The target is a protein of the MoaD/ThiS family, small sulfur carriers with a ubiquitin-like fold.

Target sequence: MRVTVAVAGEDTREVEVEAGATYADLLAPLPYSAHQVSVLVDGRPVPEDAPVETDEVEVLRLVKGG

The binder is an antibody Fv, numbered sequentially along each chain.

Starting design: VH: EVQLVESGGGLVQPGGSLRLSCAASGFTFSNYLIHWVRQAPGKGLEWVAYILPNSDLLDYADSVKGRFTISADTSKNTAYLQMNSLRAEDTAVYYCARADPNFKDGGGLQLDYWGQGTLVTVSS VL: DIQMTQSPSSLSASVGDRVTITCRASQDIIRNLAWYQQKPGKAPKLLIYSASTLQSGVPSRFSGSGSGTDFTLTISSLQPEDFATYYCQQYFTLPTTFGQGTKVEIK

In silico complex, binder last:
Amino acid sequence: MRVTVAVAGEDTREVEVEAGATYADLLAPLPYSAHQVSVLVDGRPVPEDAPVETDEVEVLRLVKGG
Amino acid sequence: EVQLVESGGGLVQPGGSLRLSCAASGFTFSNYLIHWVRQAPGKGLEWVAYILPNSDLLDYADSVKGRFTISADTSKNTAYLQMNSLRAEDTAVYYCARADPNFKDGGGLQLDYWGQGTLVTVSS
Amino acid sequence: DIQMTQSPSSLSASVGDRVTITCRASQDIIRNLAWYQQKPGKAPKLLIYSASTLQSGVPSRFSGSGSGTDFTLTISSLQPEDFATYYCQQYFTLPTTFGQGTKVEIK
Repeated sequence: MRVTVAVAGEDTREVEVEAGATYADLLAPLPYSAHQVSVLVDGRPVPEDAPVETDEVEVLRLVKGG
Repeated sequence: EVQLVESGGGLVQPGGSLRLSCAASGFTFSNYLIHWVRQAPGKGLEWVAYILPNSDLLDYADSVKGRFTISADTSKNTAYLQMNSLRAEDTAVYYCARADPNFKDGGGLQLDYWGQGTLVTVSS
Repeated sequence: DIQMTQSPSSLSASVGDRVTITCRASQDIIRNLAWYQQKPGKAPKLLIYSASTLQSGVPSRFSGSGSGTDFTLTISSLQPEDFATYYCQQYFTLPTTFGQGTKVEIK
């Protein structure tokens, strides 16, 4: 399935994932560490180990503590 | 129609505590990041904390971590900043502002609406 | 943390002048940059986001450009109501940080 990934201040990107893929799997082909981002669906955070159930996500870059 | 109104500022002694409120109207409160940004007299802007209401998504600037607590009450459309162990360097006008975490139109975490600010003075 | 450095710290200009303010990020922030206007005694007001996108209701004499580390706010024809301090902000990562500000004085 194809998922549109919106990243603040960047062009949107499309990522293909297999059925049963998690949001962590969605991030794997992207240049973001899971520790440095939060994945949002309709502006709400989702767990990285949850299955992808939408075709649109937002990626928020967060650097928590050093 | 979007409004953010801060309250709760005042004069407090070092080591004291104060709770600021940010009352929101004209938008769906729980859909937006609520930030606190402060400005010391005659100085620039410094980010303090943010929260996404009804979530675990929140963080603090290092300068306030451990002393300040951000929270939100969606039944009252209000964010709060509990400030403990206040220091002279916390003296500032405190603004709340919102950011839309939905970036579908190429936007980002810009602060599109701000309150009027509330003054906190920490002085002996 | 990402440091934002504005230049100049202050300037004086006449009504009708073209004014340019620059902002430099200490690392690549792509286009995660906003510009704010703040008048004395008032809250900041968003002018530009995503480096070059004009906020609704902002006059078209304001424009933004740049990507990466070097960004510019331009006022094409300065008006008396543009007397203010201008701040850039990066929102690429937390902590979100602001430039030190540029005070624009009209003469």

The site spans strand residues, including A6, V7, L40 and E58 to R61, the loops at A8 to E10 and G43 to P45, and the tail from L62 to G66. All structures and binding changes here are computed, not measured.

The first mutant carries light-chain N32Q, at an asparagine that hydrogen-bonds to the backbone of target A8. The predicted effect on binding is strongly unfavorable, and no reliable pose emerges. In this setting, the extra methylene may push the amide past its partner.

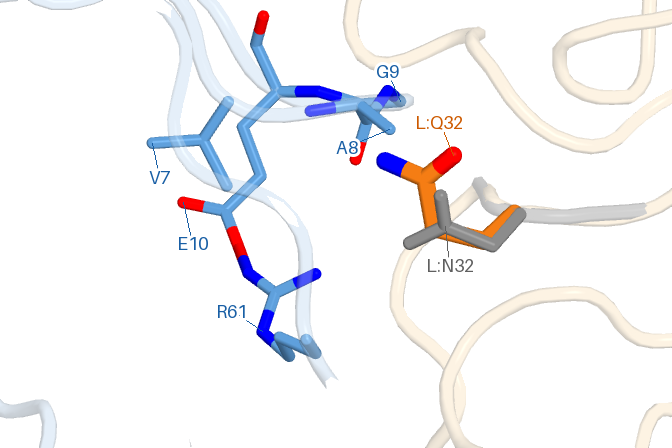
Light-chain N32Q near target A8 and G9, with the old side chain gray, the new one orange and target residues blue. Throughout, dashed lines are the polar contacts of just the one model drawn; some don't hold up in repeat predictions, and the text doesn't count them.

Heavy-chain L52E and light-chain L94I replace leucines that rest against target R44 and L62, respectively. Given these edits, the mutant is expected to fall far short of the best design so far, still the starting one. Its placement is uncertain. Glutamate could in principle pair with arginine, but lost nonpolar packing or isoleucine's different branching may matter more.

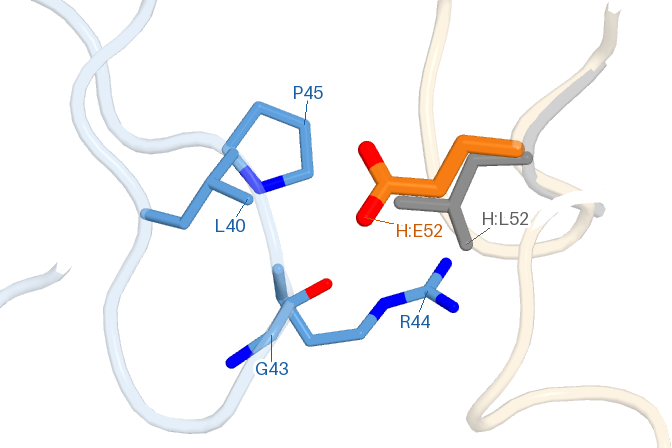
Heavy-chain L52E beside target R44 and P45.

Heavy-chain F103K comes with light-chain R31T and L94F. F103 lies across target A6, V7, A8, E58 and L60, while R31 forms a salt bridge with target D11 and L94 touches target L62. The combination probably impairs binding, and it yields no dependable pose. Putting a charge on a largely nonpolar patch is one plausible cost, and removing the salt bridge is another.

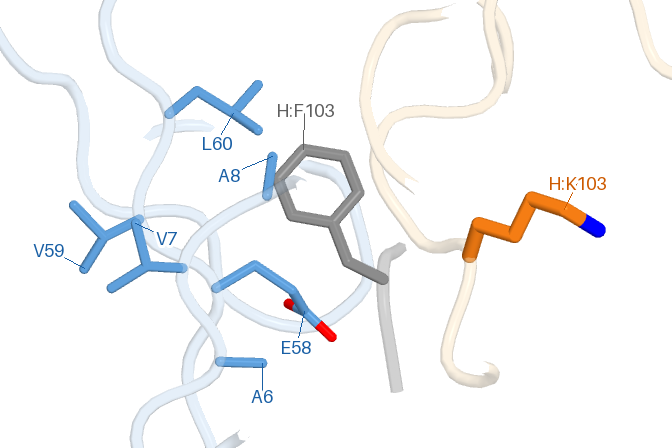
Heavy-chain F103K with target A6 to A8 and E58 to L60.

Heavy-chain L57M alters a leucine touching target L62, and light-chain Q27W a glutamine with no stable contact. This form is predicted to perform better than the best design so far, and both edits are carried forward. M57 reaches target S38, L40 and P45 as well as L62, while W27 finds no lasting partner. Heavy-chain L33, P101 and N102 also gain contacts. Methionine's flexible reach may help, although neither edit is tested alone.

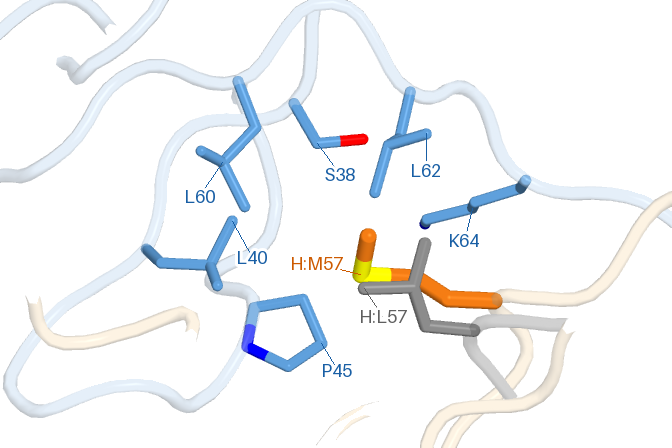
Heavy-chain L57M among target S38, L40, P45 and L62.

Heavy-chain L58W and light-chain F92D change residues lying against target G65 and G66 and against R61, respectively. With them, the binder is predicted to hold the target much less firmly, in no clear orientation. Tryptophan may crowd the tail, or aspartate, despite its complementary charge, may be a poor substitute for a ring against arginine.

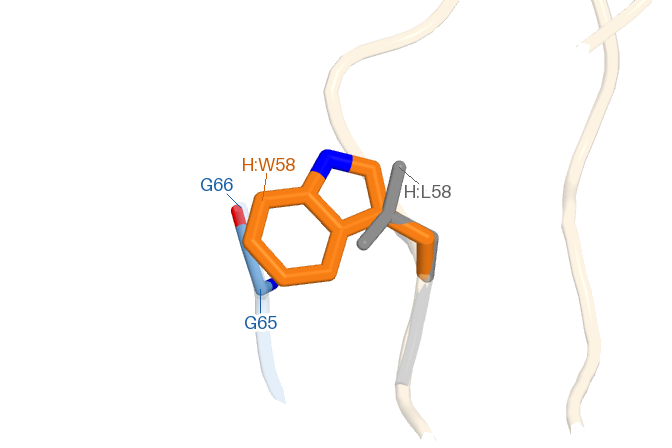
Heavy-chain L58W beside target G65 and G66.

The next mutant combines heavy-chain Y50F, F103H and G107L. Y50 touches target L62 and hydrogen-bonds to the V63 backbone, F103 covers the patch around target V7 and L60, and G107 grazes target A8 and G9. The computed verdict is strongly unfavorable, with the pose unresolved. The missing hydroxyl, the more polar ring and added bulk in place of glycine could each contribute.

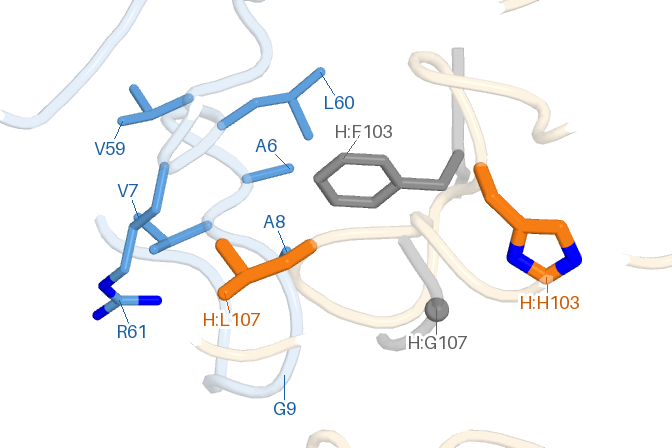
Heavy-chain F103H and G107L near target A6 to G9 and L60.

Heavy-chain L33A shortens a side chain that leans on target L62. This mutant is expected to fall well below the best design so far, and it has no credible pose. Alanine probably leaves a gap, either against the target or beneath the neighboring binder loops.

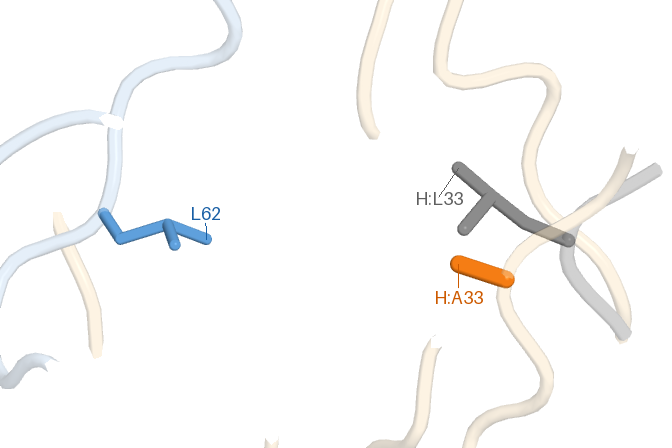
Heavy-chain L33A and target L62.

Heavy-chain L52A is paired with light-chain R31L, affecting the packing against target R44 and the salt bridge to target D11. The pair probably impairs binding severely, and the complex cannot be placed with confidence. Alanine offers less surface and leucine no charge, so either could be responsible.

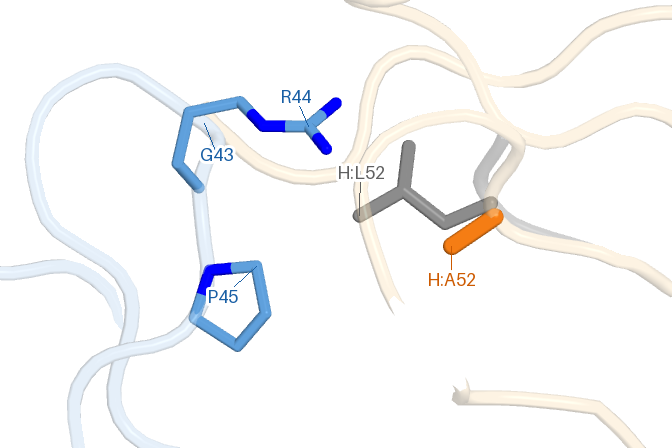
Heavy-chain L52A beside target G43, R44 and P45.

Light-chain P95L replaces a CDR-L3 proline with no persistent target contact. In the prediction, this form outperforms the best design so far, and the edit is kept. L95 only brushes target L62, but other contacts shift. Light-chain W27 meets target K64, F92 hydrogen-bonds to the R61 backbone, and T93 settles against R61. Heavy-chain L33 and Y50 lose their packing on target L62, and L52 loses R44. Removing proline's constraint may let CDR-L3 fit better along the tail.

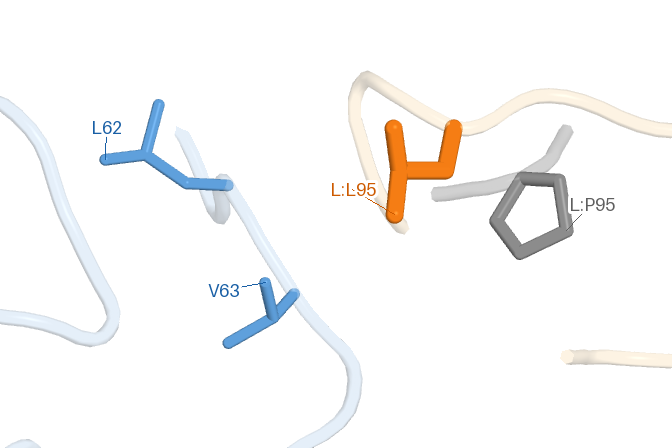
Light-chain P95L near target L62 and V63.

Heavy-chain S55P changes a serine that sits against target P45. With this edit, the modelled hold on the target is far weaker, and no trustworthy pose remains. Proline restricts the backbone and lacks an amide hydrogen, so it may distort the CDR-H2 turn facing target R44.

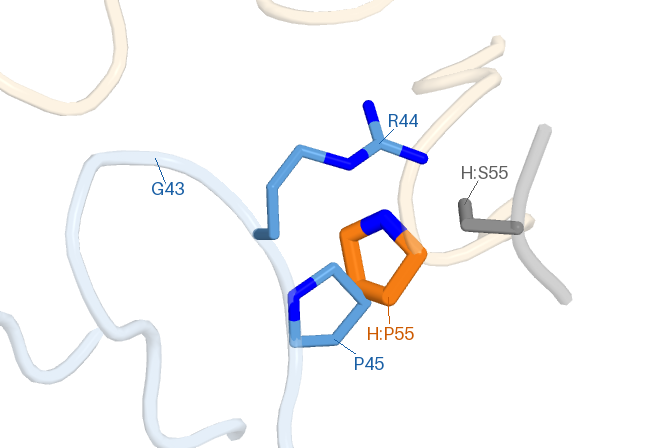
Heavy-chain S55P beside target G43 to P45.

Heavy-chain M57L and F103W join light-chain N32Q. At this stage M57 touches target S38 and P45, F103 covers its usual patch, and N32 hydrogen-bonds to the backbone of target A8 and G9. The predicted effect is favorable, and all three edits are carried forward. W103 covers the same residues with a larger ring, the restored L57 makes only light contact, and Q32 trades hydrogen bonds for packing on G9. Heavy-chain L52 regains target R44, and light-chain I30 moves from target E10 to G9. The larger ring may help, but its share is unknown. N32Q, costly alone in the starting design, is tolerated in this context.

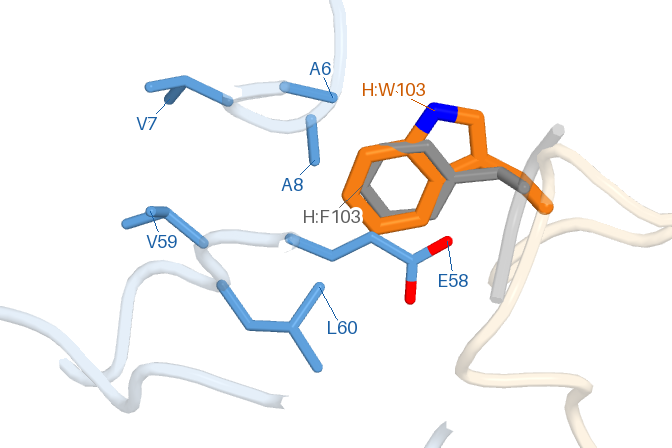
Heavy-chain F103W over target A6 to A8 and E58 to L60.

Heavy-chain W103N and light-chain L94W replace that ring and a leucine that now touches target L60 and shares a backbone hydrogen bond with R61. The mutant is expected to trail the best design so far by a wide margin, and its pose is undefined. Asparagine may leave the nonpolar patch uncovered, while tryptophan may be too bulky at 94.

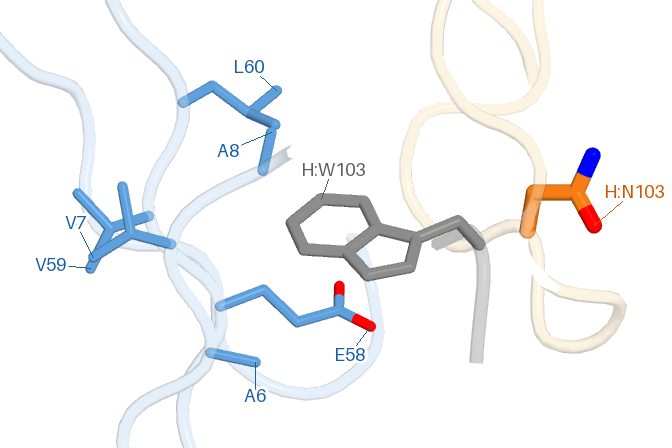
Heavy-chain W103N facing target V7, A8 and L60.

Heavy-chain W103M and light-chain L94F revisit the same two positions, which flank target L60. They probably weaken binding greatly, again without a convincing pose. Methionine is nonpolar but lacks a broad, flat face, and phenylalanine may disturb the backbone pairing with target R61.

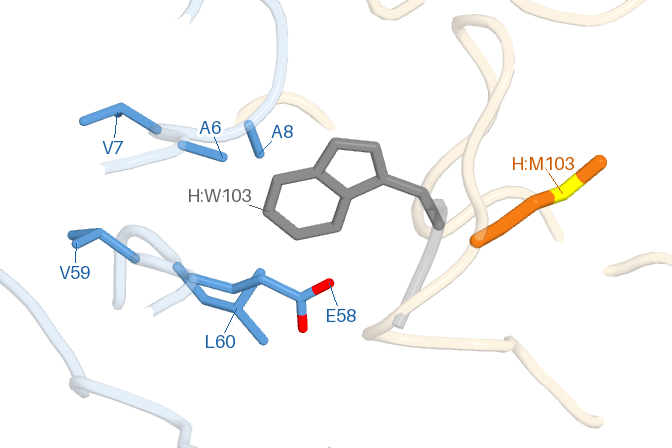
Heavy-chain W103M with target A6 to A8 and E58 to L60.

Heavy-chain L57V changes a residue skimming target S38, P45 and L62, and light-chain F92Y one that both packs against and hydrogen-bonds to target R61. This form is predicted to perform far worse than the best design so far. Yet V57 touches P45, Y92 keeps both interactions with R61, and light-chain Q32 gains target A8. The contacts do not explain the drop.

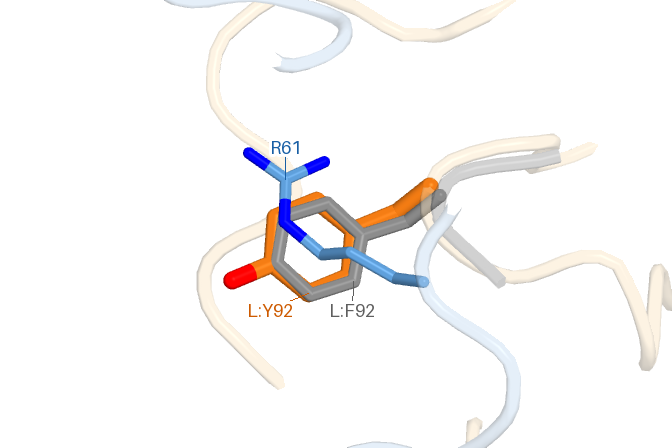
Light-chain F92Y against target R61.

Light-chain Q32L, L94M and L95W alter residues that meet target G9, L60 and R61, and, lightly, L62 and V63, respectively. With these edits, the binder is expected to grip much less firmly, and no pose is well supported. Reshaping adjacent CDR-L3 side chains may upset the fit along the tail, though losing the amide at 32 could also matter.

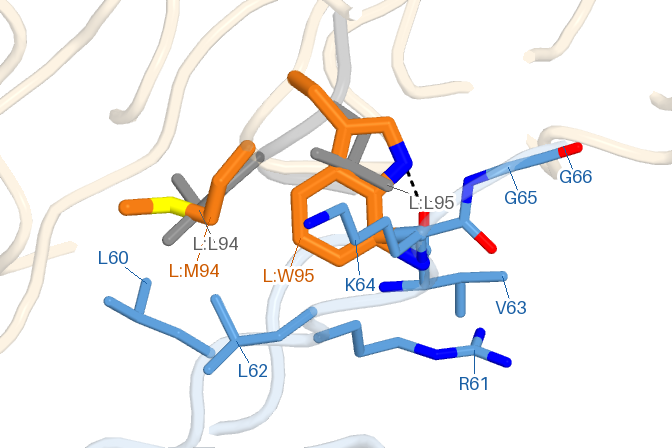
Light-chain L94M and L95W along target L60 to G66.

Heavy-chain L52G, L57I and L109R replace leucines that contact target R44, graze the area around P45, and rest on L60, respectively. The computed call is strongly unfavorable, with no settled pose. Glycine removes a packing surface and arginine brings charge to a nonpolar contact, either of which might account for the loss.

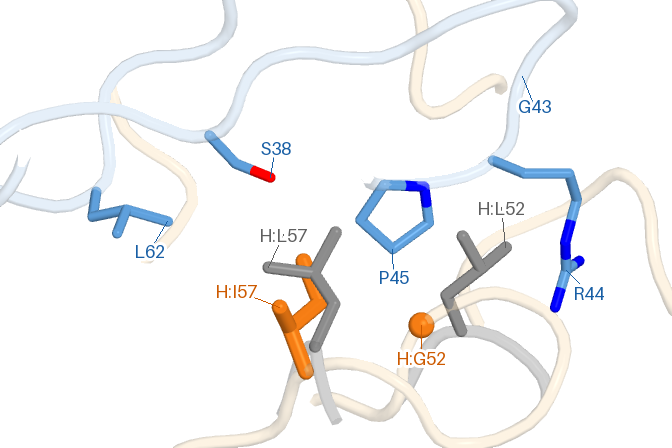
Heavy-chain L57I and L52G near target S38, R44, P45 and L62.

Heavy-chain P101I and light-chain F92W replace a proline in glancing contact with target L40, G43, E58 and L60, and the ring against target R61. The mutant is expected to surpass the best design so far, and both edits are retained. I101 packs against L40, W92 preserves the packing and backbone hydrogen bond at R61, and light-chain I30 regains target E10. Fuller nonpolar contact and a broader ring beside arginine are both plausible reasons.

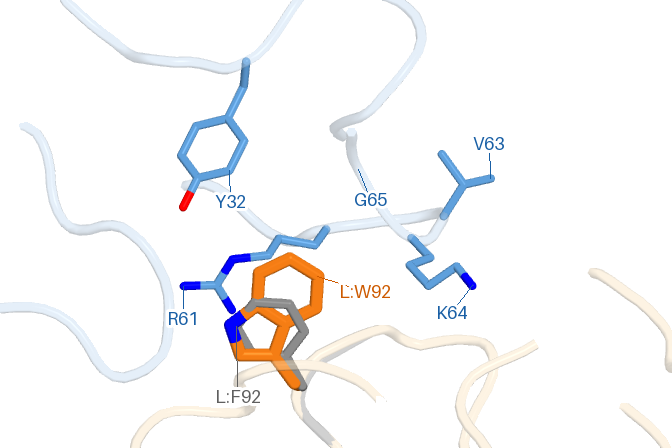
Light-chain F92W near target R61, V63 and K64.

This last mutant is the best overall, with a confidently modelled interface and predicted binding far better than the start. It carries heavy-chain P101I and F103W and light-chain Q27W, N32Q, F92W and P95L.

Final design: VH: EVQLVESGGGLVQPGGSLRLSCAASGFTFSNYLIHWVRQAPGKGLEWVAYILPNSDLLDYADSVKGRFTISADTSKNTAYLQMNSLRAEDTAVYYCARADINWKDGGGLQLDYWGQGTLVTVSS VL: DIQMTQSPSSLSASVGDRVTITCRASWDIIRQLAWYQQKPGKAPKLLIYSASTLQSGVPSRFSGSGSGTDFTLTISSLQPEDFATYYCQQYWTLLTTFGQGTKVEIK

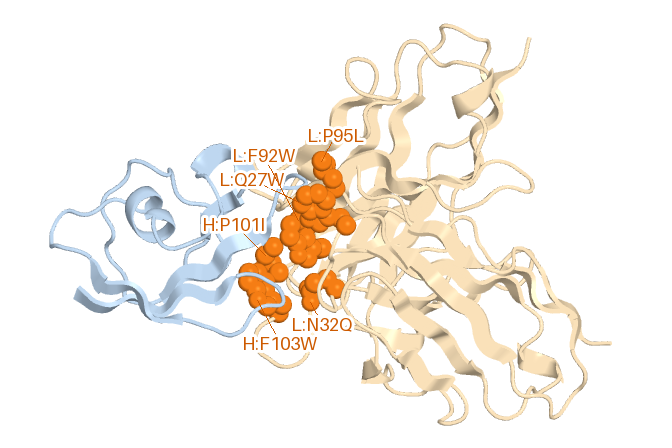
The final complex, with the target pale blue, the binder pale orange and side chains that differ from the start as orange spheres.

For this target, the predictions favor a large aromatic residue at heavy-chain 103 over target V7, A8 and E58 to L60, with aliphatic side chains at 101 and 109 against target L40 and L60. Heavy-chain K104 adds salt bridges to target E56 and E58. The target's R44 and P45 loop is met by heavy-chain L52 and S55 and by backbone hydrogen bonds involving S30, P53 and N54.

Along the target's tail, the favored light chain has tryptophan at 92 against R61, leucine at 94 pairing with the R61 backbone, leucine at 95 against L62 and V63, and tryptophan at 27 over K64 to G66.

The predictions argue most directly against alanine at heavy-chain 33 and proline at 55. They also disfavor lysine, histidine, asparagine or methionine at heavy-chain 103, and replacing heavy-chain L52 or light-chain L94, though these changes appear only alongside other edits. As light-chain N32Q shows, an edit's predicted value can depend on the rest of the design.